# Designing a minibinder against an HPt domain-containing protein

The target is an HPt domain-containing protein from Cerasicoccus.

Target sequence: MPDSDEFASPRCVQILDENYLQHWEASVGSAMMPHFIDELMNTFEHSYAEQVVKIDLACQQENTEVLISLVHYVKGSLGNLGLARAAAYARQAETELRIGKFQRFSVFSAKLDYHKTQGLKALKARYD

Starting binder: MPEFLSFLIINKRYIRRAVRAGRLDPEDKRFLKKAFRHYRDQSTDPDDIEVIDEILEILDDDD

Backbone model:
């Protein structure tokens, strides 16, 4: 996350931000890393369940301003977990929304959920 | 958002523990400072910014 890729396409981004996670591993220590990740994942899952309902509703209403706010914060949460591809997908959507080019209202919440689920599976497998 | 603040509080706890243990070398500190500066630049919530600033102060501790 700290050094963003010049090209932000989600398909070109790794599922996990390995460099970011490795620096956390060095800080936290191997023994405590699964606990650290578990705390972050549990916090995220609880919050995301509420946020995805709001995102879906904002998409149905095509409410760009509300969607920008929701997507911005979900992007931050995904990035904090090291879910680089999911965060890149959210970042792409936020950019499109801010410049008035976003047209993916009907598919966005499902695609976001797909990338989030793939990211969490990879993260769990890495630290299980 | 309250959910991002919870992430930051967890991050702060683990960073403080790592600094107390002498576990963070200068490269790790530099990398984490860059990450939290990025979060700060993107944040509009004053509660988030406050905790991010606390994290950055912990990482800036020079002897």
């Amino acid at each position: 996350m700290p050094d963003s890729d010049e090209f932000a396409s989600p398909r070109c981004v790794q599922i996990l931000d390995e460099n970011y996670l490795q620096h956390w591993e060095a800080s936290v220590g191997s023994a405590m890393m699964p606990h650290f990740i578990d705390e972050l994942m549990n916090t995220f899952e609880h919050s995301y369940a509420e946020q995805v309902v709001k995102i879906d509703l904002a998409c149905q209403q095509e409410n760009t301003e509300v969607l920008i706010s929701l997507v911005h914060y979900v992007k931050g949460s995904l990035g904090n977990l090291g879910l680089a591809r999911a965060a890149a997908y959210a970042r792409q959507a936020e950019t499109e929304l801010r410049i008035g080019k976003f047209q993916r209202f009907s598919v966005f919440s499902a695609k976001l959920d797909y990338h989030k689920t793939q990211g969490l599976k990879a993260l769990k497998a890495r630290y299980d | 958002m309250p959910e991002f603040l919870s992430f930051l509080i967890i991050n702060k706890r683990y960073i403080r523990r790592a600094v107390r243990a002498g576990r963070l070398d200068p490269e790790d500190k530099r990398f984490l400072k860059k990450a939290f500066r990025h979060y700060r630049d993107q944040s509009t919530d004053p509660d988030d910014i406050e905790v991010i600033d606390e994290i950055l102060e912990i990482l800036d501790d020079d002897d």

All structures and effects described here come from computational prediction rather than measurement.

Round 1. The mutation I15S replaces a residue in the binder's first helix that rests against the target's Trp24. It leaves a much weaker predicted binder, with no reliable placement on the target. A small, polar serine probably cannot cover the tryptophan ring as isoleucine does. The starting design remains the running best.

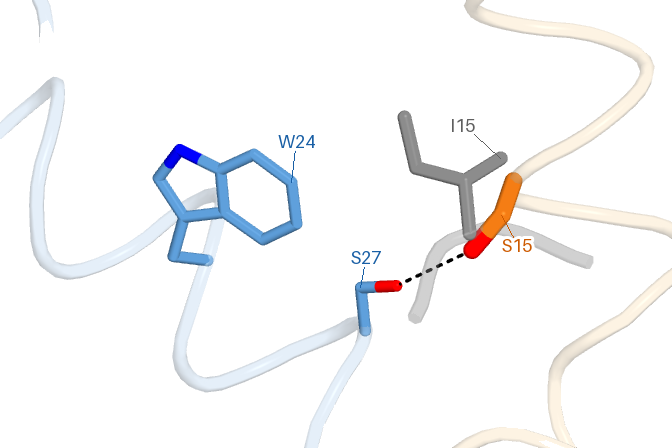
I15S near the target's Trp24 and Ser27, with the old side chain gray, the new one orange and target residues blue. In every panel, a dashed line is a polar contact in that particular model; the discussion ignores those that don't recur across predictions.

Round 2. N11F and R13T both alter the first helix, where Asn11 touches the target's Trp24 and hydrogen-bonds to its Asn80, and Arg13 forms a salt bridge with its Glu39. Once both are in the sequence, predicted affinity is far lower. No dependable complex emerges, and the pair is dropped. Either lost polar interaction, or the phenylalanine's bulk, could be responsible.

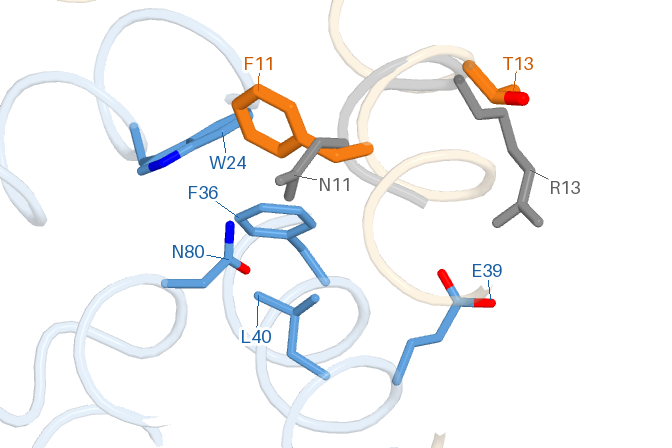
N11F and R13T overlaid on the earlier pose, with the target's Trp24, Glu39 and Asn80.

Round 3. R13T again removes the bridge to the target's Glu39, now alongside K34E at a second-helix position with no lasting target contact. The pair sharply weakens predicted affinity and is discarded. The binder's placement is again uncertain. Suspicion falls on the shared R13T, although it is never tested alone.

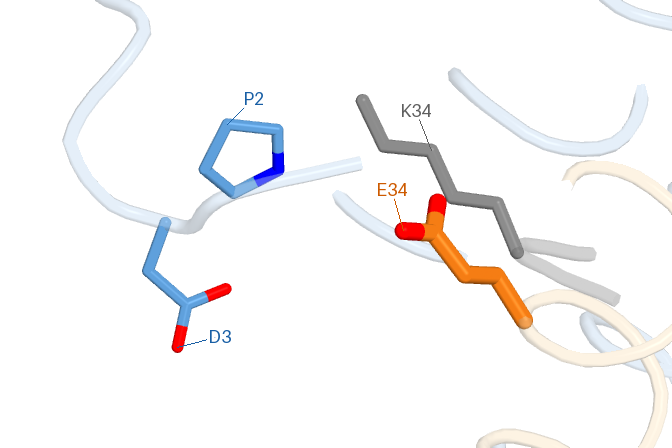
K34E with the target's Pro2 and Asp3.

Round 4. Q42E changes a second-helix glutamine that hydrogen-bonds to the target's Lys75 and makes a backbone hydrogen bond with its His72. In the prediction, this mutant looks like a large improvement and becomes the running best. Glu42 keeps the backbone bond, leans against His72 and forms a salt bridge with Lys75. Offering the lysine an opposite charge at nearly the same side-chain size is the likely benefit. The binder's Glu3 and Tyr39 also gain hydrogen bonds, to the target's Ser77 and Asn80 respectively.

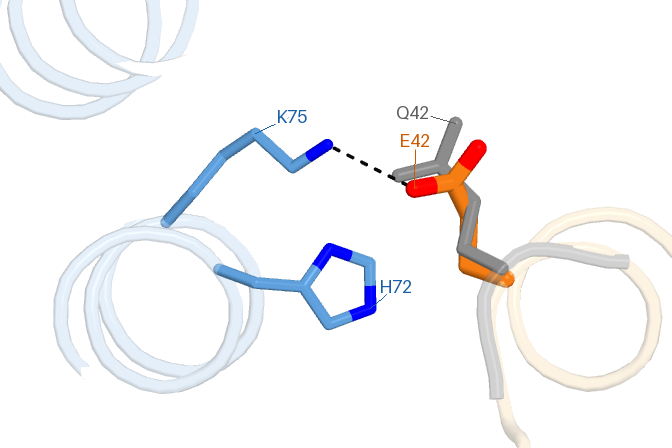
Q42E with the target's His72 and Lys75.

Round 5. E3M replaces a first-helix glutamate that hydrogen-bonds to the target's Ser47 and Ser77. Its computed effect on binding is strongly favorable, and it joins the running best. Met3 lies against the same serines without the hydrogen bonds, and the binder's Phe4 gains contact with the target's Tyr73. A flexible nonpolar chain may suit this spot because it avoids the cost of partly burying a charge.

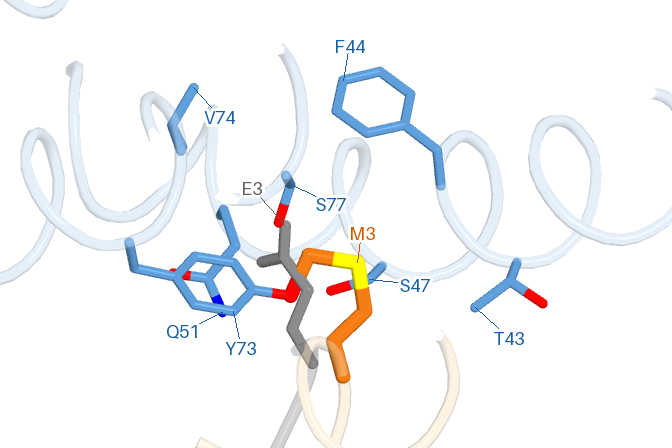
E3M with the target's Phe44, Ser47, Tyr73 and Ser77.

Round 6. L32F enlarges a second-helix residue that touches the target's Trp24. It leaves an about equally good predicted binder and is not kept. Phe32 reaches the target's His23 and Ser27 as well, but the binder's Phe36 loses contact with Trp24, and its Tyr14 with the target's Met32. The gains and losses may cancel.

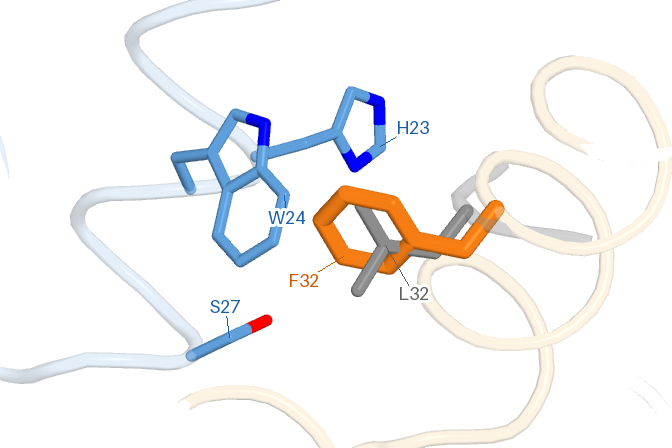
L32F with the target's His23, Trp24 and Ser27.

Round 7. S6R replaces a first-helix serine that only grazes the target's Thr43. With it in the sequence, expected affinity falls steeply, so serine stays. The model finds no convincing arrangement, and the old contact does not explain the loss. A long, charged side chain may fit poorly so close to the nonpolar interface.

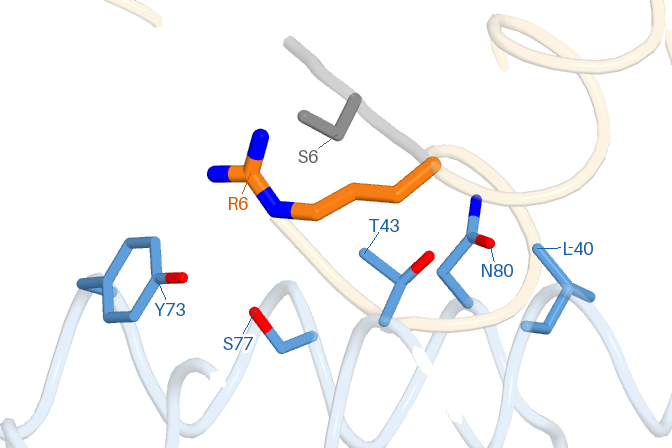
S6R overlaid on the earlier pose, with the target's Leu40, Thr43 and Ser77.

Round 8. L32A shortens the binder's leucine beside the target's Trp24. This greatly weakens predicted affinity and is rejected. The binder has no trustworthy placement. Since leucine and phenylalanine both serve here, the position seems to need enough nonpolar bulk to reach the tryptophan.

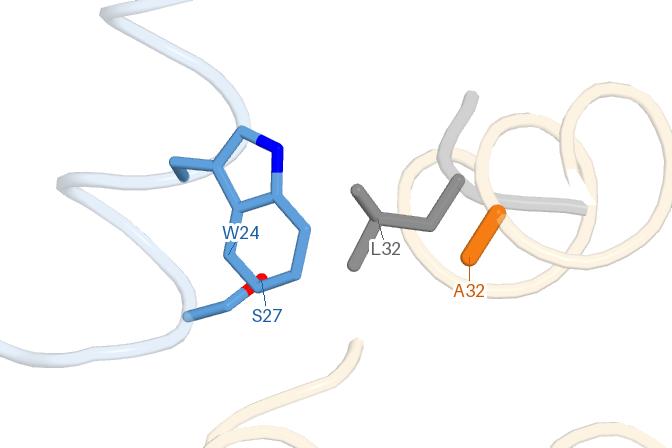
L32A with the target's Trp24 and Ser27.

Round 9. F7T and I10F alter the middle of the first helix. Phe7 sits among the target's Leu40, Thr43, Phe44, Ser77, Asn80 and Leu81, while Ile10 meets its Phe36, Glu39 and Leu40. The double mutant looks like a large step backward in predicted binding and is set aside. No credible complex is obtained. Threonine may underfill one site, or phenylalanine may crowd the other.

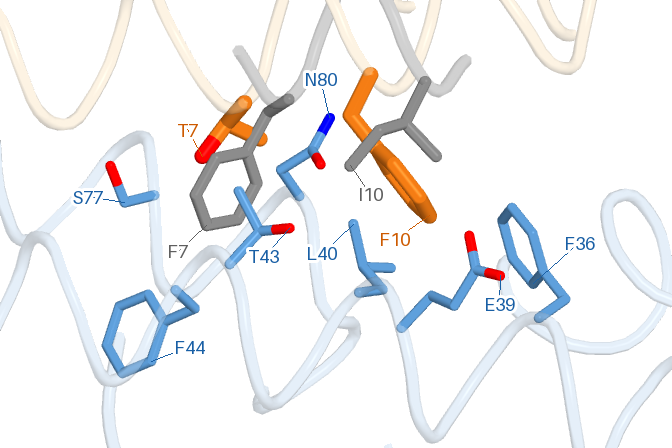
F7T and I10F with the target's Phe36, Leu40, Phe44 and Ser77.

Round 10. E27V replaces a glutamate early in the second helix that lies against the target's His23. Its computed effect is about neutral, and it is not adopted. Val27 only brushes the histidine, suggesting that the original contact contributes little.

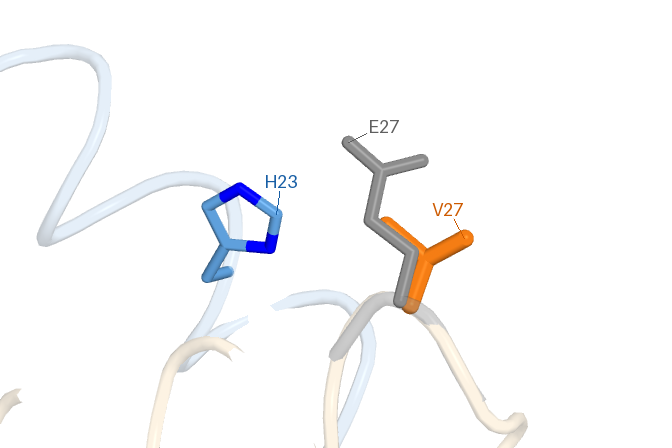
E27V with the target's His23.

Round 11. F7L changes the binder's phenylalanine in the pocket around the target's Leu40, Phe44 and Leu81, while L32F again enlarges the leucine beside the target's Trp24. Together they leave a stronger predicted binder, and both enter the running best. Leu7 keeps the pocket contacts except Phe44, and Phe32 touches His23 and Trp24. The binder's Met3 now reaches the target's Tyr48, and its Ile10 reaches Thr43. Because L32F alone was neutral, the gain probably comes from F7L or from the combination. Leucine may let the helix settle more snugly.

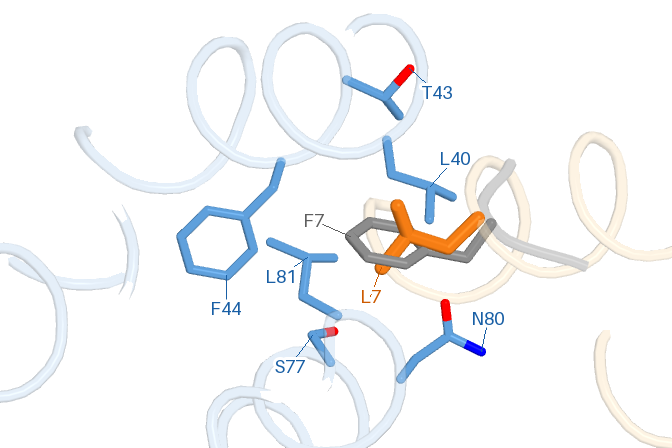
F7L with the target's Leu40, Thr43, Phe44, Ser77, Asn80 and Leu81.

Round 12. F4I and Y14D replace aromatic residues in the first helix. Phe4 covers the target's Tyr73, Gly76, Ser77 and Asn80, while Tyr14 touches its Val28 and Phe36 and hydrogen-bonds to its Glu39. With both mutations, predicted affinity is far lower, and neither is kept. The binder shifts to another pose, with Ile4 grazing the target's Glu45 and Asp14 near its like-charged Asp56. Losing either ring, or placing an acid beside Glu39, could disfavor the original site.

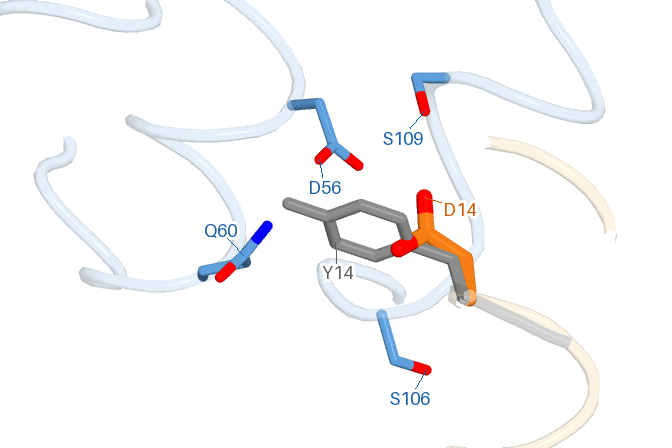
Y14D with the target's Asp56 and Ser109, the old binder overlaid on the new pose.

Round 13. D28T replaces a second-helix aspartate that hydrogen-bonds to the target's His23. Predicted affinity stays about as it is, and the running best stands. Thr28 rests against the histidine while the binder's Glu27 takes over the hydrogen bond, which may compensate.

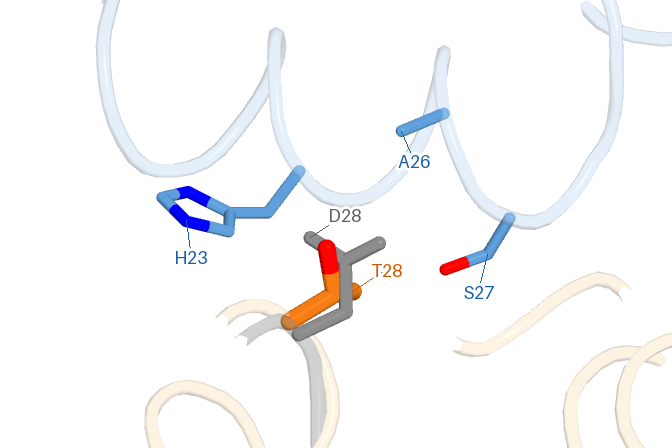
D28T with the target's His23, Ala26 and Ser27.

Round 14. F31Y adds a hydroxyl to a second-helix ring that touches the target's Tyr20 and His23. The predicted difference is negligible, so phenylalanine stays. Tyr31 preserves those contacts and hydrogen-bonds to the backbone of Tyr20. The new bond may merely repay the cost of taking the hydroxyl out of water.

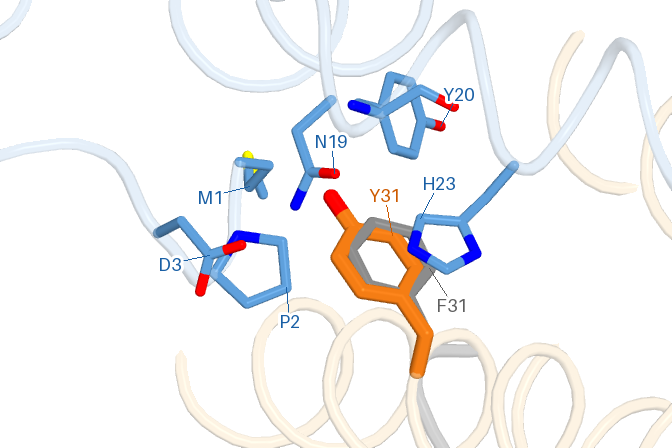
F31Y with the target's Asn19, Tyr20 and His23.

Round 15. Y39K replaces a second-helix tyrosine that hydrogen-bonds to the target's Tyr20 and Asn80. The computed effect on binding is roughly neutral, and the mutation is not retained. Lys39 makes only glancing contact with either residue, so those bonds appear dispensable in this design.

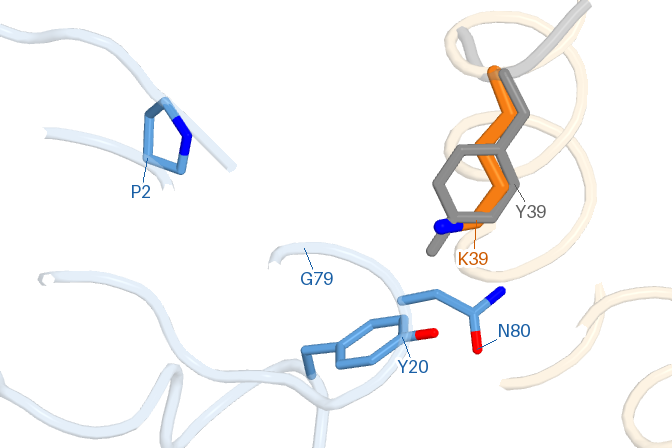
Y39K with the target's Tyr20, Gly79 and Asn80.

Round 16. M1D and T44E place acids in the binder's loops, where Met1 skims the target's Ser47 and Thr44 has no persistent contact. They leave a comparable predicted binder and are not carried forward. Asp1 lies against the target's Tyr73, which Glu44 just reaches, while the binder's Phe4 loses its backbone hydrogen bond to that residue. These peripheral changes seem to matter little in sum.

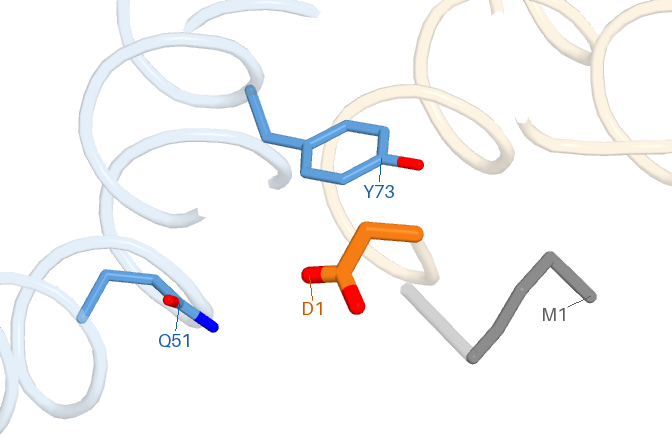
M1D with the target's Gln51 and Tyr73, the old binder overlaid on the new pose.

Round 17. L8Y replaces a first-helix leucine in faint contact with the target's Asn80. With tyrosine in place, expected affinity is essentially unchanged, and the running best holds. Tyr8 is just as marginal a contact, so the position probably points away from the main interface.

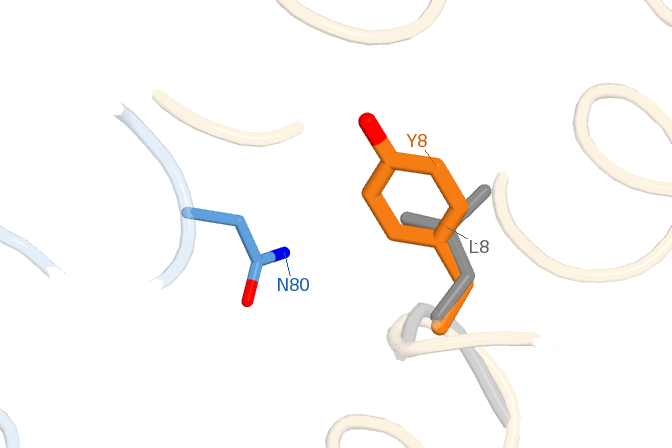
L8Y with the target's Asn80.

Round 18. S6K lengthens the binder's serine near the target's Thr43, and F32I replaces the ring against the target's His23 and Trp24. The pair markedly weakens predicted affinity and is dropped. The pose changes, leaving Lys6 without a stable partner and Ile32 against the target's Val107. S6K echoes the unfavorable S6R, but the branched isoleucine may also fit poorly.

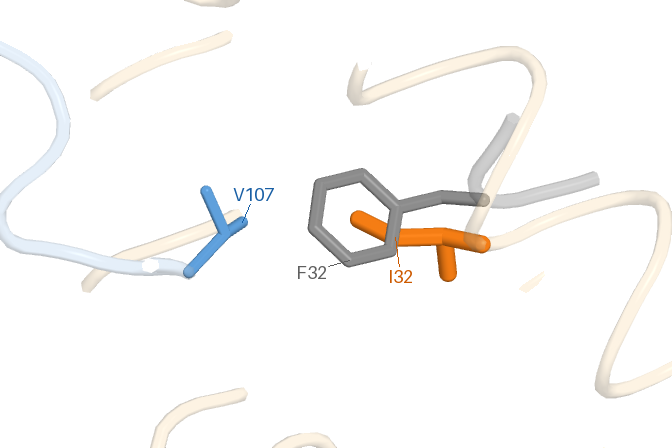
F32I with the target's Val107, the old binder overlaid on the new pose.

The best design overall is that of round 11, which carries E3M, F7L, L32F and Q42E. It is predicted to bind far better than the starting design, and its interface is modelled with confidence.

Final binder: MPMFLSLLIINKRYIRRAVRAGRLDPEDKRFFKKAFRHYRDESTDPDDIEVIDEILEILDDDD

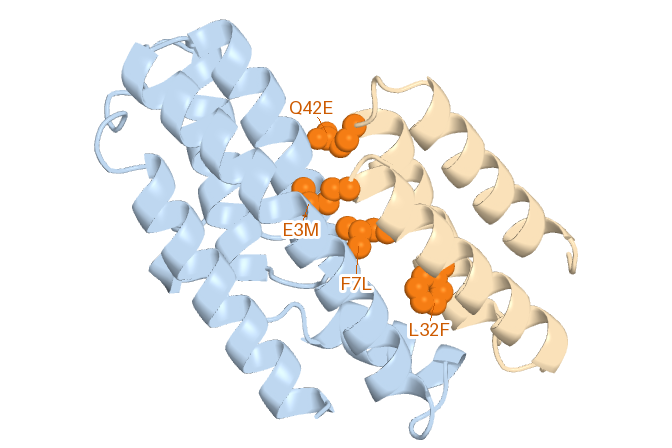
The final complex, with the target pale blue, the binder pale orange and the side chains that differ from the start as orange spheres.

Against this target, the predictions favor a largely nonpolar first helix. Methionine suits binder position 3, by the target's Phe44, Ser47 and Tyr48, and leucine suits position 7, by its Leu40 and Leu81. The binder's Phe4, Ile10 and Tyr14 complete that face, though each was changed only in a pair. The target's Trp24 calls for substantial nonpolar neighbors: isoleucine at binder position 15 and leucine or phenylalanine at 32.

Around this core, the predictions favor glutamate at binder position 42, opposite the target's Lys75. Less certainly, they support keeping Arg13 opposite the target's Glu39 and Asn11 by its Asn80. Binder positions 1, 8, 27, 28, 31, 39 and 44 tolerate the substitutions tried, with no clear predicted gain. The changes to avoid are small side chains at 15 or 32, a return to glutamate at 3, and arginine, or probably lysine, at 6.